# Reworking a Small Helical Binder for a DegP-like PDZ Domain

The target is the PDZ domain of a probable periplasmic serine endoprotease DegP-like protein from *Hahella chejuensis*.

Target sequence: LKDTGAVKRGWLGVLIQEVNKDLAESFNLNKPRGALVAQVMKGSPADKAGLQPGDVIVSYNGNEIGLSSELPHLVGRTSPGQKASMKVVRRG

Starting binder sequence: SDERLAKMKKKLKRKLKKFEKAKKGGKKLSPEERQTVAIIKAAVKANNLQLMERYGPEFLEILKEVLD

Co-folded model of the target and the binder:
């Protein structure tokens, strides 16, 4: 699928994976939820926003993220170039 | 790429086994150390070489302190 995001899809530039129980507990999340950032693509909106591998995205545009598969859907609803807010939990 | 992933995964799986045995000895980890261990466990399970490389050195330091 070649670059159809420019028509009606937003793009963040991350690869994500599920947040398991152990990871949720270590980040003081009340349950396994959110999206663990596995990779940030250079030059992407995520890169410019300062996201790092190991971050856990817990909210996107005011929508709490349960399963990590929800994030691509929420991001796809954002118009290209539109600003989006995220809540992120970072190690520390 | 597949070679590097397999080598790193094998190394970290072995080190995680050592960590689990040693942590039963009661050493408390800082919140940041616990988060690093949790990230490494998740990365190994998901074959995420980038997370393994990013956090592997810190995990190995944690293991050294737990073993000492």
């Amino acid at each position: 699928l070649k670059d159809t995001g420019a028509v009606k899809r937003g793009w963040l530039g991350v690869l994500i994976q599920e947040v398991n129980k152990d990871l949720a507990e270590s980040f003081n999340l009340n349950k396994p939820r959110g999206a663990l950032v596995a990779q940030v693509m250079k030059g992407s909106p995520a890169d410019k926003a300062g996201l790092q591998p190991g971050d856990v995205i817990v909210s996107y545009n005011g929508n709490e993220i349960g399963l990590s598969s929800e994030l691509p859907h929420l991001v796809g609803r954002t118009s290209p170039g539109q600003k989006a807010s995220m809540k992120v939990v970072r190690r520390g | 790429s597949d070679e590097r992933l397999a080598k790193m995964k094998k190394k970290l799986k072995r080190k995680l086994k050592k960590f689990e045995k040693a942590k039963k000895g009661g050493k408390k980890l800082s919140p940041e150390e616990r988060q690093t261990v949790a990230i490494i466990k998740a990365a190994v399970k998901a074959n995420n070489l980038q997370l393994m490389e990013r956090y592997g050195p810190e995990f190995l330091e944690i293991l050294k302190e737990v073993l000492d």

The structures here are predicted, and every verdict on binding is computed too, from how a structure prediction model rated the interface; nothing was measured.

## 1. E32R/M52L/L67E

With E32R/M52L/L67E, the binder is predicted to hold the target about as firmly as the starting design, which remains the current lead. In that lead, E32 on the binder's helix 2 lies against the target's R91 and G92 and forms a salt bridge with R91. R32 keeps the contact but brings a second positive charge close to R91. Binder positions 52 and 67, both on helix 3, have no steady target contact before or after. The lost salt bridge might be expected to cost something, yet no net cost appears, and the contacts don't say why.

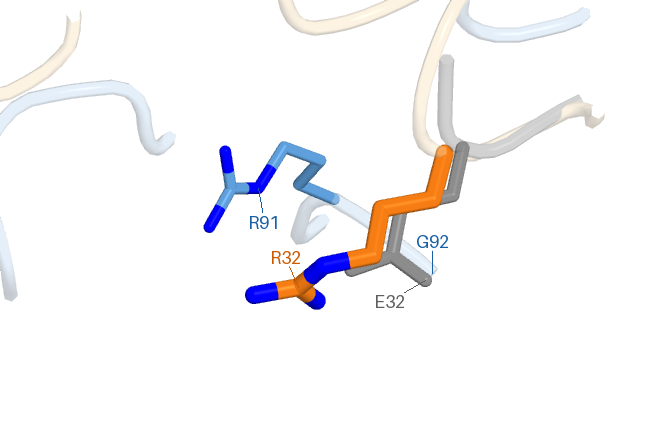
E32R near the target's R91 and G92, with the old side chain in gray, the new one in orange and the target's residues in blue. Dashes in these pictures mark polar contacts in a single prediction; some don't hold up in repeat predictions, and the text doesn't count them.

## 2. E32V/L51M/E58L

For this binder, E32V/L51M/E58L is predicted to hinder binding severely, so the lead stays put. In the lead, E32 and E58 both form salt bridges with the target's R91, while L51 on helix 3 rests against A38 and P53. With the three mutations together, the model finds no placement it trusts. Leucine has no charge to offer R91, so losing E58's salt bridge is a plausible contributor, though the trial can't separate it from the other two changes.

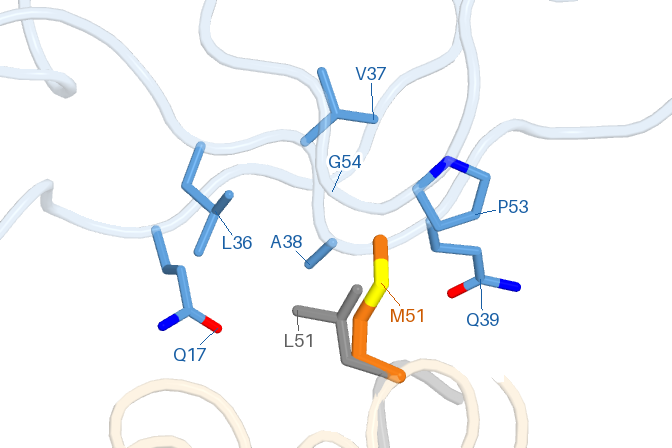
L51M, drawn on the lead's pose, near the target's Q17, L36, A38 and P53.

## 3. T36V/I39T/Y55F

What is modeled in this case is T36V/I39T/Y55F, and it appears to impair binding to the target badly; the lead is unchanged. On helix 2, T36 hydrogen-bonds to the target's R91 and I39 sits against F27. On helix 3, Y55 bonds to the backbone of P53 and touches G54 and R91. None of this survives as a dependable pose. Threonine is smaller and more polar than isoleucine, probably a poorer match for F27, but the blame may be shared.

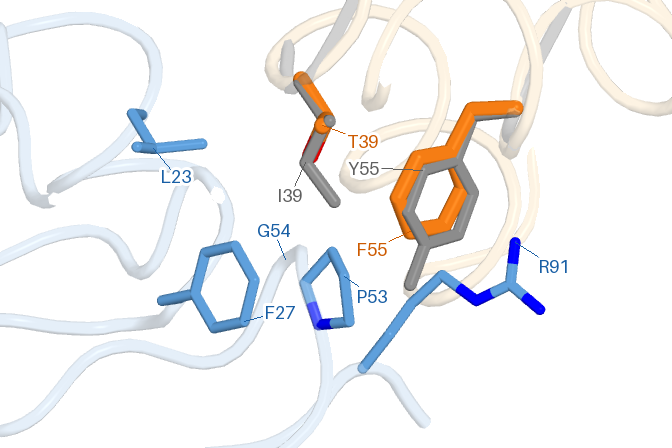
Y55F and I39T, drawn on the lead's pose, near the target's F27, P53, G54 and R91.

## 4. A46Y/Y55F

With A46Y/Y55F, the binder is predicted to hold the target more firmly, and both mutations carry forward into a new lead. At the end of helix 2, A46 only grazes the target's Q17; Y46 makes a proper contact with it. F55 gives up the tyrosine's hydrogen bond to the backbone of P53 but lies against P53, G54 and R91. Elsewhere, I39 gains contact with R91, while N48 loses A38 and L51 loses P53. The larger aromatic side chain at 46 likely helps by covering more of Q17, though Y55F arrived with it.

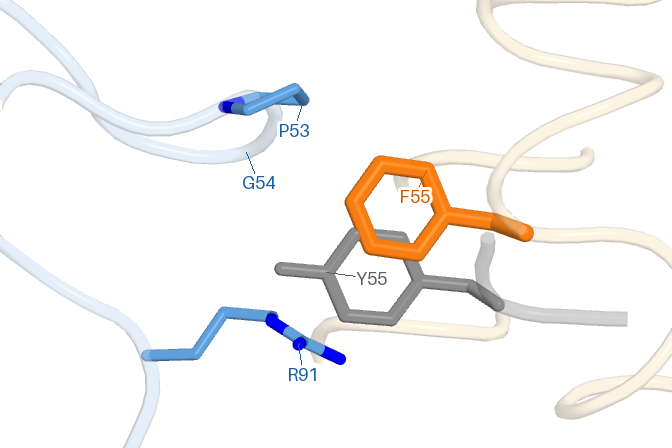
Y55F near the target's P53, G54 and R91.

## 5. N48K

For this binder, N48K is predicted to hinder binding severely, and the current lead keeps its asparagine. N48 sits in the loop between helices 2 and 3, where it hydrogen-bonds to the target's Q17 and rests against it. With lysine, the model can't place the binder with confidence. This mutation was made alone, so the predicted loss belongs to it. Lysine is longer and positively charged, and probably doesn't fit where the compact, neutral asparagine did.

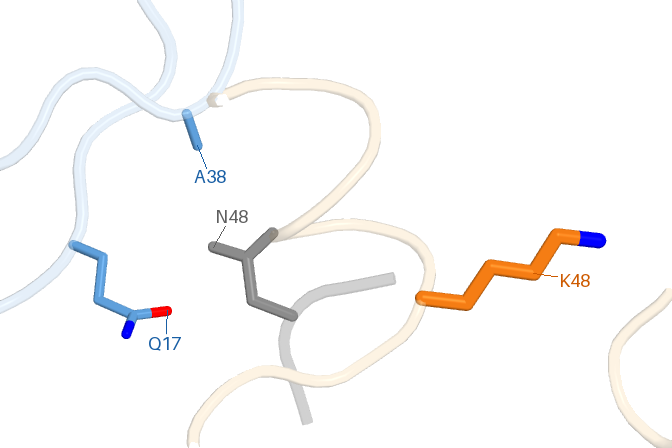
N48K, drawn on the lead's pose, near the target's Q17 and A38.

## 6. A38P/F55N

What is modeled in this case is A38P/F55N, and it appears to impair binding to the target badly, leaving the lead as it was. A38, within helix 2, touches the target's L23; F55 on helix 3 covers P53, G54 and R91. No reliable interface remains in the prediction. Proline tends to disrupt the middle of a helix, which may unsettle the residues around it. Asparagine also removes the aromatic ring at 55, and the two effects can't be told apart.

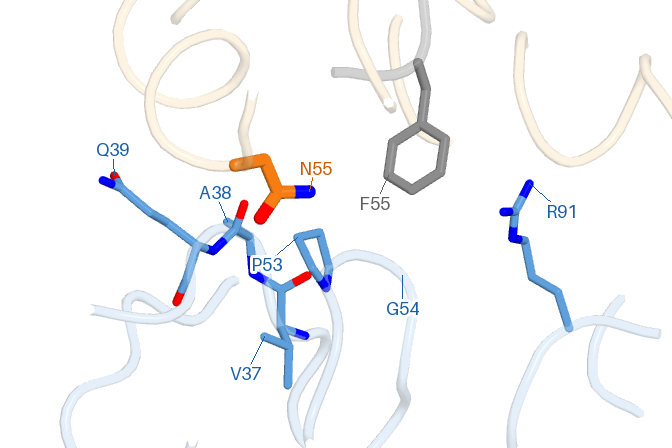
F55N, drawn on the lead's pose, near the target's P53, G54 and R91.

## 7. Q50R/L51F

With Q50R/L51F, the binder is predicted to hold the target far less firmly, so neither mutation is kept. These neighbors on helix 3 do different jobs: Q50 lies against the target's L15, while L51 now reaches Q17, L36 and A38. After the change, the modelled interface is no longer trustworthy. Phenylalanine is bulkier than leucine and may not fit the same space, but the added charge at 50 could matter as well.

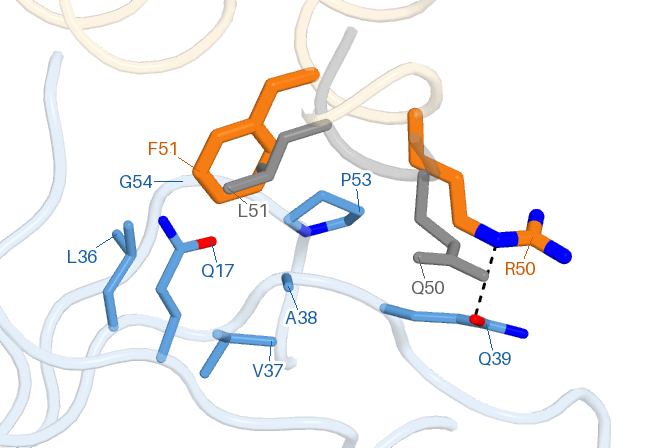
L51F and Q50R near the target's Q17, L36 and A38.

## 8. Q35Y/F55M/E58R

For this binder, Q35Y/F55M/E58R is predicted to hinder binding severely; the lead stands. Q35 on helix 2 is a busy residue, hydrogen-bonding to the backbone of the target's S26 and G92 and touching S26, F27 and R91. F55 covers P53, G54 and R91, and E58 pairs with R91. The new combination yields no convincing pose. Arginine at 58 swaps an attractive charge for a repulsive one beside R91, a likely part of the problem but not an isolated one.

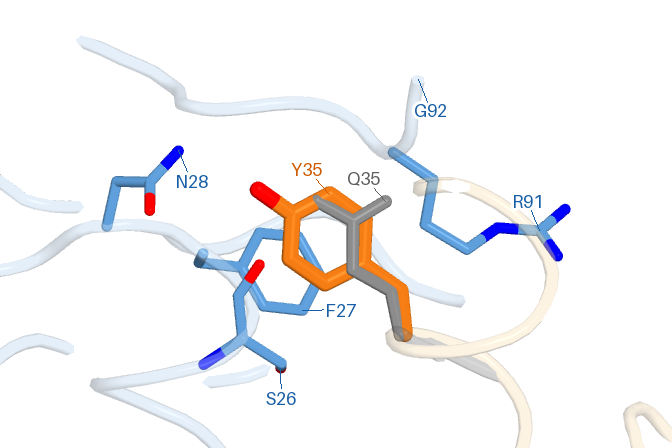
Q35Y, drawn on the lead's pose, near the target's S26, F27, R91 and G92.

## 9. E32D/A43F

What is modeled in this case is E32D/A43F, and it appears to impair binding to the target badly, so the lead is retained. E32 contacts the target's R91 and forms a salt bridge with it; A43, further along helix 2, only brushes Q17. The prediction loses confidence in both contacts. Aspartate keeps the negative charge on a shorter side chain, whereas phenylalanine is far larger than alanine. That added bulk is a reasonable suspect, though not a proven one.

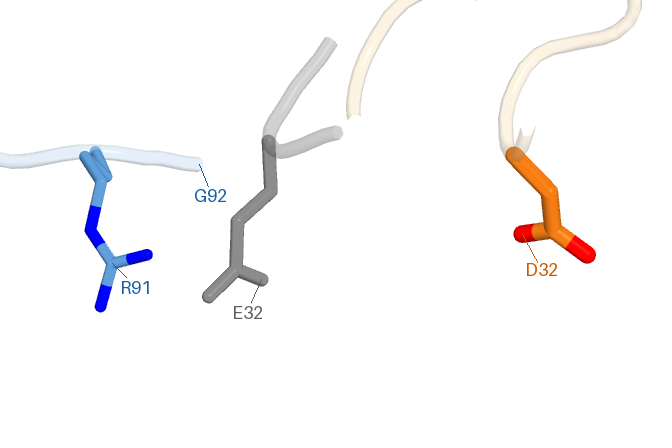
E32D, drawn on the lead's pose, near the target's R91 and G92.

## 10. A43P/Q50I

With A43P/Q50I, the binder is predicted to hold the target far less firmly, and the lead doesn't change. A43 makes only slight contact with the target's Q17, and Q50 rests against L15. Neither contact can be read reliably afterward. Since A43 contributes so little directly, the likelier harm from proline is to helix 2 itself. Q50I may add to it, and the pair leaves that open.

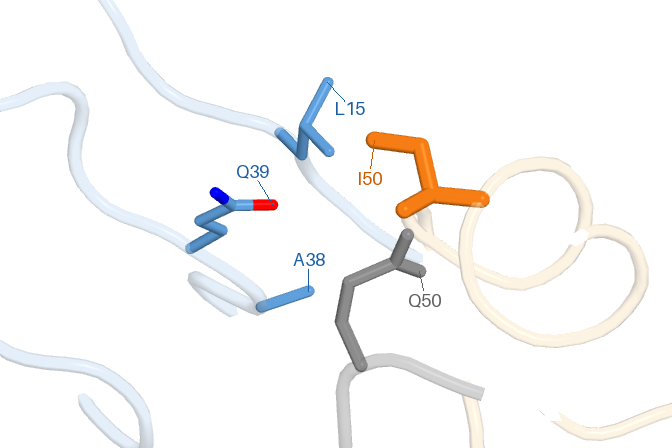
Q50I, drawn on the lead's pose, near the target's L15, A38 and Q39.

## 11. R34Y/L51E

For this binder, R34Y/L51E is predicted to hinder binding severely, so both original residues stay. R34 on helix 2 makes only a marginal contact with the target's S26. L51 is more involved, resting against Q17, L36 and A38. The model offers no dependable arrangement for the variant. Glutamate puts a negative charge where leucine met the nonpolar L36 and A38, a probable mismatch, although R34Y changed at the same time.

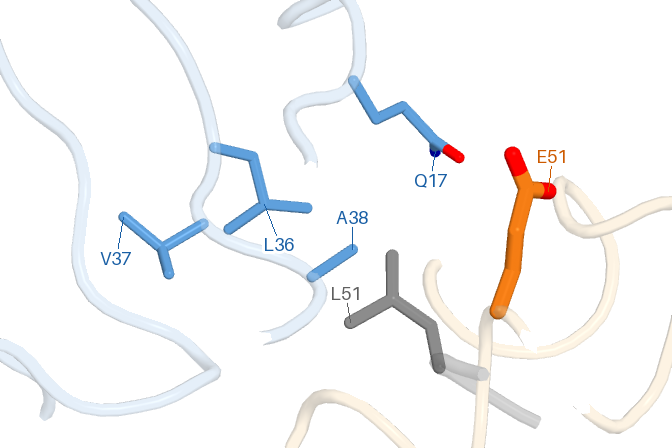
L51E, drawn on the lead's pose, near the target's Q17, L36 and A38.

## 12. E32R

What is modeled in this case is E32R on its own, and it appears to enhance binding to the target; R32 joins the lead. As before, glutamate's salt bridge with the target's R91 is replaced by a like charge nearby, while contact with R91 remains. Simple charge pairing would argue against this, and the listed contacts don't explain the gain. In the first trial, the same mutation came with two others on a different background and made no clear difference.

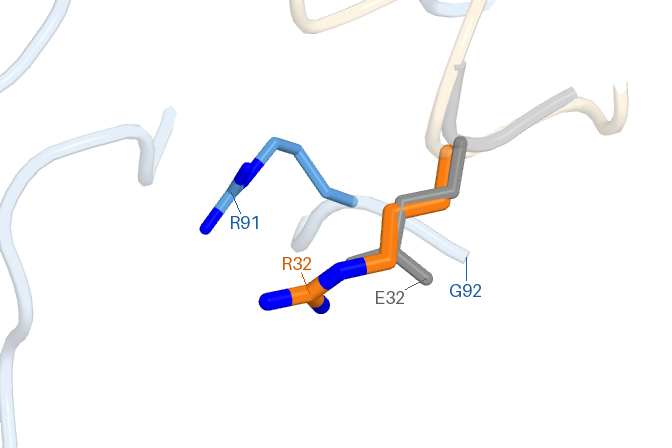
E32R near the target's R91 and G92.

## 13. K41R/A42S

With K41R/A42S, the binder is predicted to hold the target less firmly, so the lead keeps K41 and A42. Both positions are on helix 2. K41 has no steady target contact, while R41 forms a salt bridge with the target's D22. A42 touches L23; S42 gives that up for a hydrogen bond to Q17. On paper these look like fair exchanges, and the contacts don't account for the decline.

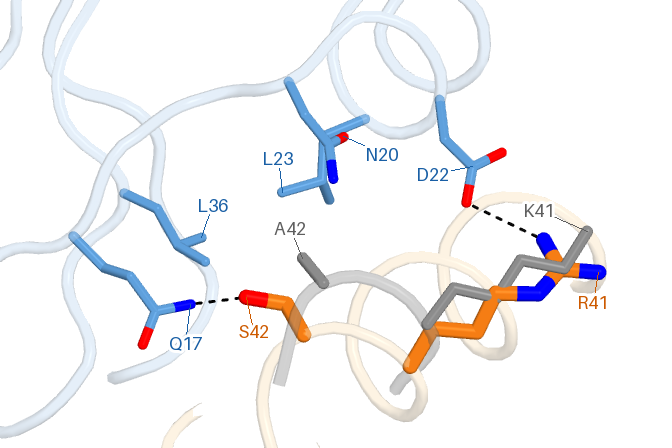
A42S and K41R near the target's Q17, D22 and L23.

## 14. Q35N/L51D/E58Y

For this binder, Q35N/L51D/E58Y is predicted to hinder binding severely, and none of it is kept. The three positions hold much of the interface: Q35 bonds to the backbone of the target's S26 and G92, L51 meets Q17, L36 and A38, and E58 pairs with R91. The model can't settle on an interface once all three change. A charged aspartate is a poor replacement for leucine beside L36 and A38, which probably contributes, as may the other losses.

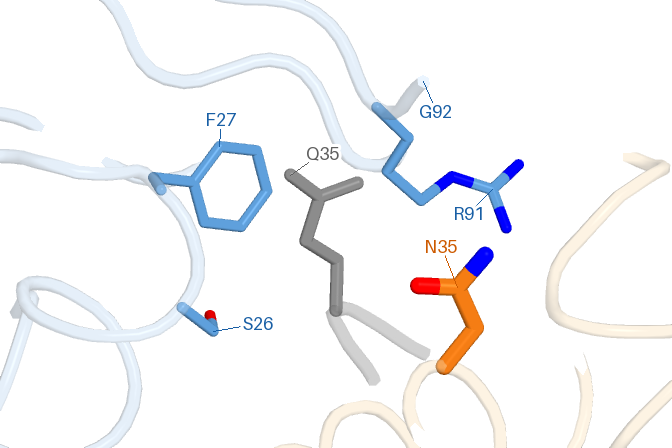
Q35N, drawn on the lead's pose, near the target's S26, F27, R91 and G92.

## 15. R32V/R34P/F55Y

What is modeled in this case is R32V/R34P/F55Y, and it appears to impair binding to the target badly; the lead holds. V32 loses steady contact with the target, while P34 gains a backbone hydrogen bond to S26. Y55 keeps F55's contacts and regains a bond to the backbone of P53. E33 now pairs with R91, and Y46 bonds to E18. Against those gains, Q35 loses its bond to the backbone of G92, and I39 loses L36 and R91. Those losses may outweigh the gains, but no single mutation can be blamed.

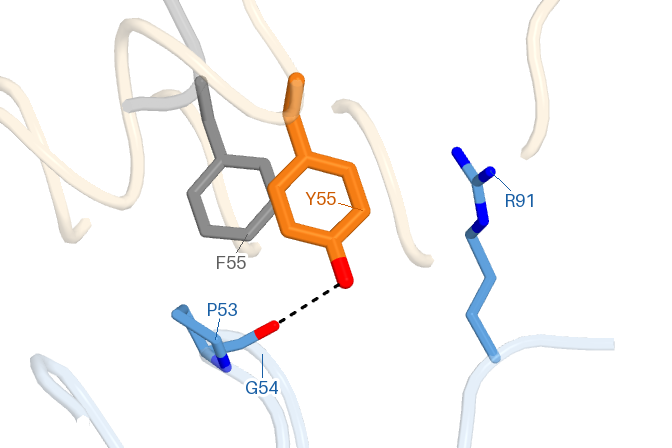
F55Y near the target's P53, G54 and R91.

## 16. E33Q/A42S/K45E

With E33Q/A42S/K45E, the binder is predicted to hold the target more firmly, and all three mutations enter the new lead. Position 33 has no steady target contact either way. S42 again trades L23 for a hydrogen bond to Q17, and E45 forms one to N20, which K45 barely reached. Y46 also gains contact with E18, and N48 with Q17. The added polar contacts probably help, but the trial doesn't show which mutation matters most.

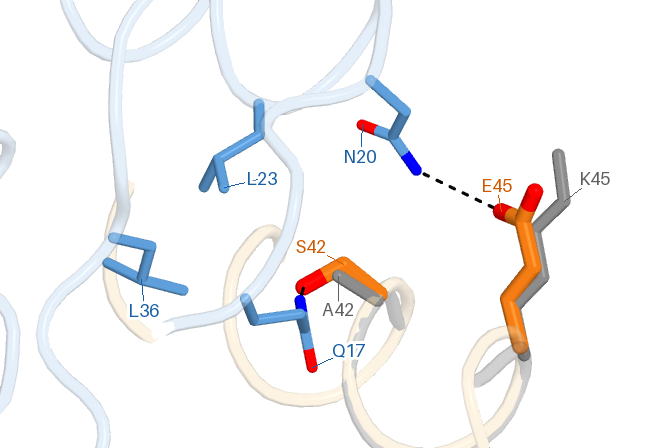
A42S and K45E near the target's Q17, N20 and L23.

## 17. E45N/L51F

For this binder, E45N/L51F is predicted to hinder binding severely, so E45 and L51 remain. E45 hydrogen-bonds to the target's N20, and L51 rests against Q17, L36 and A38. With both replaced, the predicted pose can't be relied on. Asparagine is shorter than glutamate and may not reach N20 as well, while phenylalanine adds bulk at 51; either or both could be responsible.

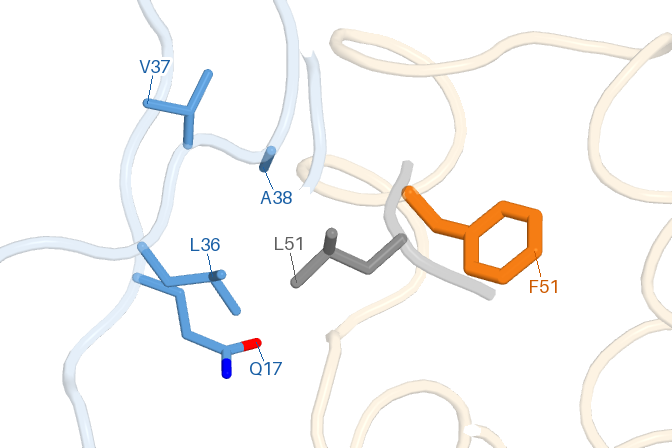
L51F, drawn on the lead's pose, near the target's Q17, L36 and A38.

## The final design

The overall best is the design from trial 16, predicted to bind far better than the start. It carries E32R, E33Q, A42S, K45E, A46Y and Y55F.

Final binder sequence: SDERLAKMKKKLKRKLKKFEKAKKGGKKLSPRQRQTVAIIKSAVEYNNLQLMERFGPEFLEILKEVLD

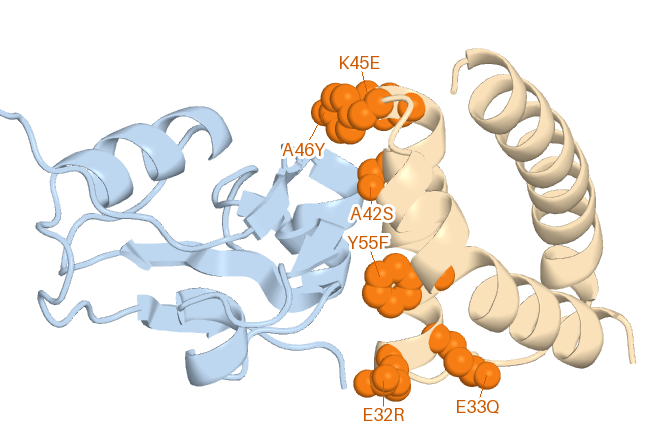
The whole final complex, with the target in pale blue, the binder in pale orange and the side chains that differ from the start as orange spheres.

## What this target wants from a binder

The predictions favor a binder that meets this target with two helices and the loop between them. In that loop, a compact, neutral asparagine at 48 suits the target's Q17, and lysine there is the clearest change to avoid, having been tested alone.

On helix 3, the predictions favor leucine at 51 against Q17, L36 and A38, and an acid at 58 to pair with R91. Every replacement tried at either position fared far worse, though always alongside other mutations. An aromatic at 55 suits P53, G54 and R91; phenylalanine is in the best design, but its edge over tyrosine was never isolated.

On helix 2, glutamine at 35 and an oily isoleucine at 39 look worth keeping, with the same caution about combined changes. Tyrosine at 46 and glutamate at 45 appear to suit the stretch around Q17, E18 and N20. Serine at 42 is less certain, since it appeared in both a weaker and a stronger design. Arginine at 32 is favored despite sitting near R91, a reminder that charge pairing alone doesn't predict the outcome. Prolines within this helix are best avoided, as every design that added one fared far worse.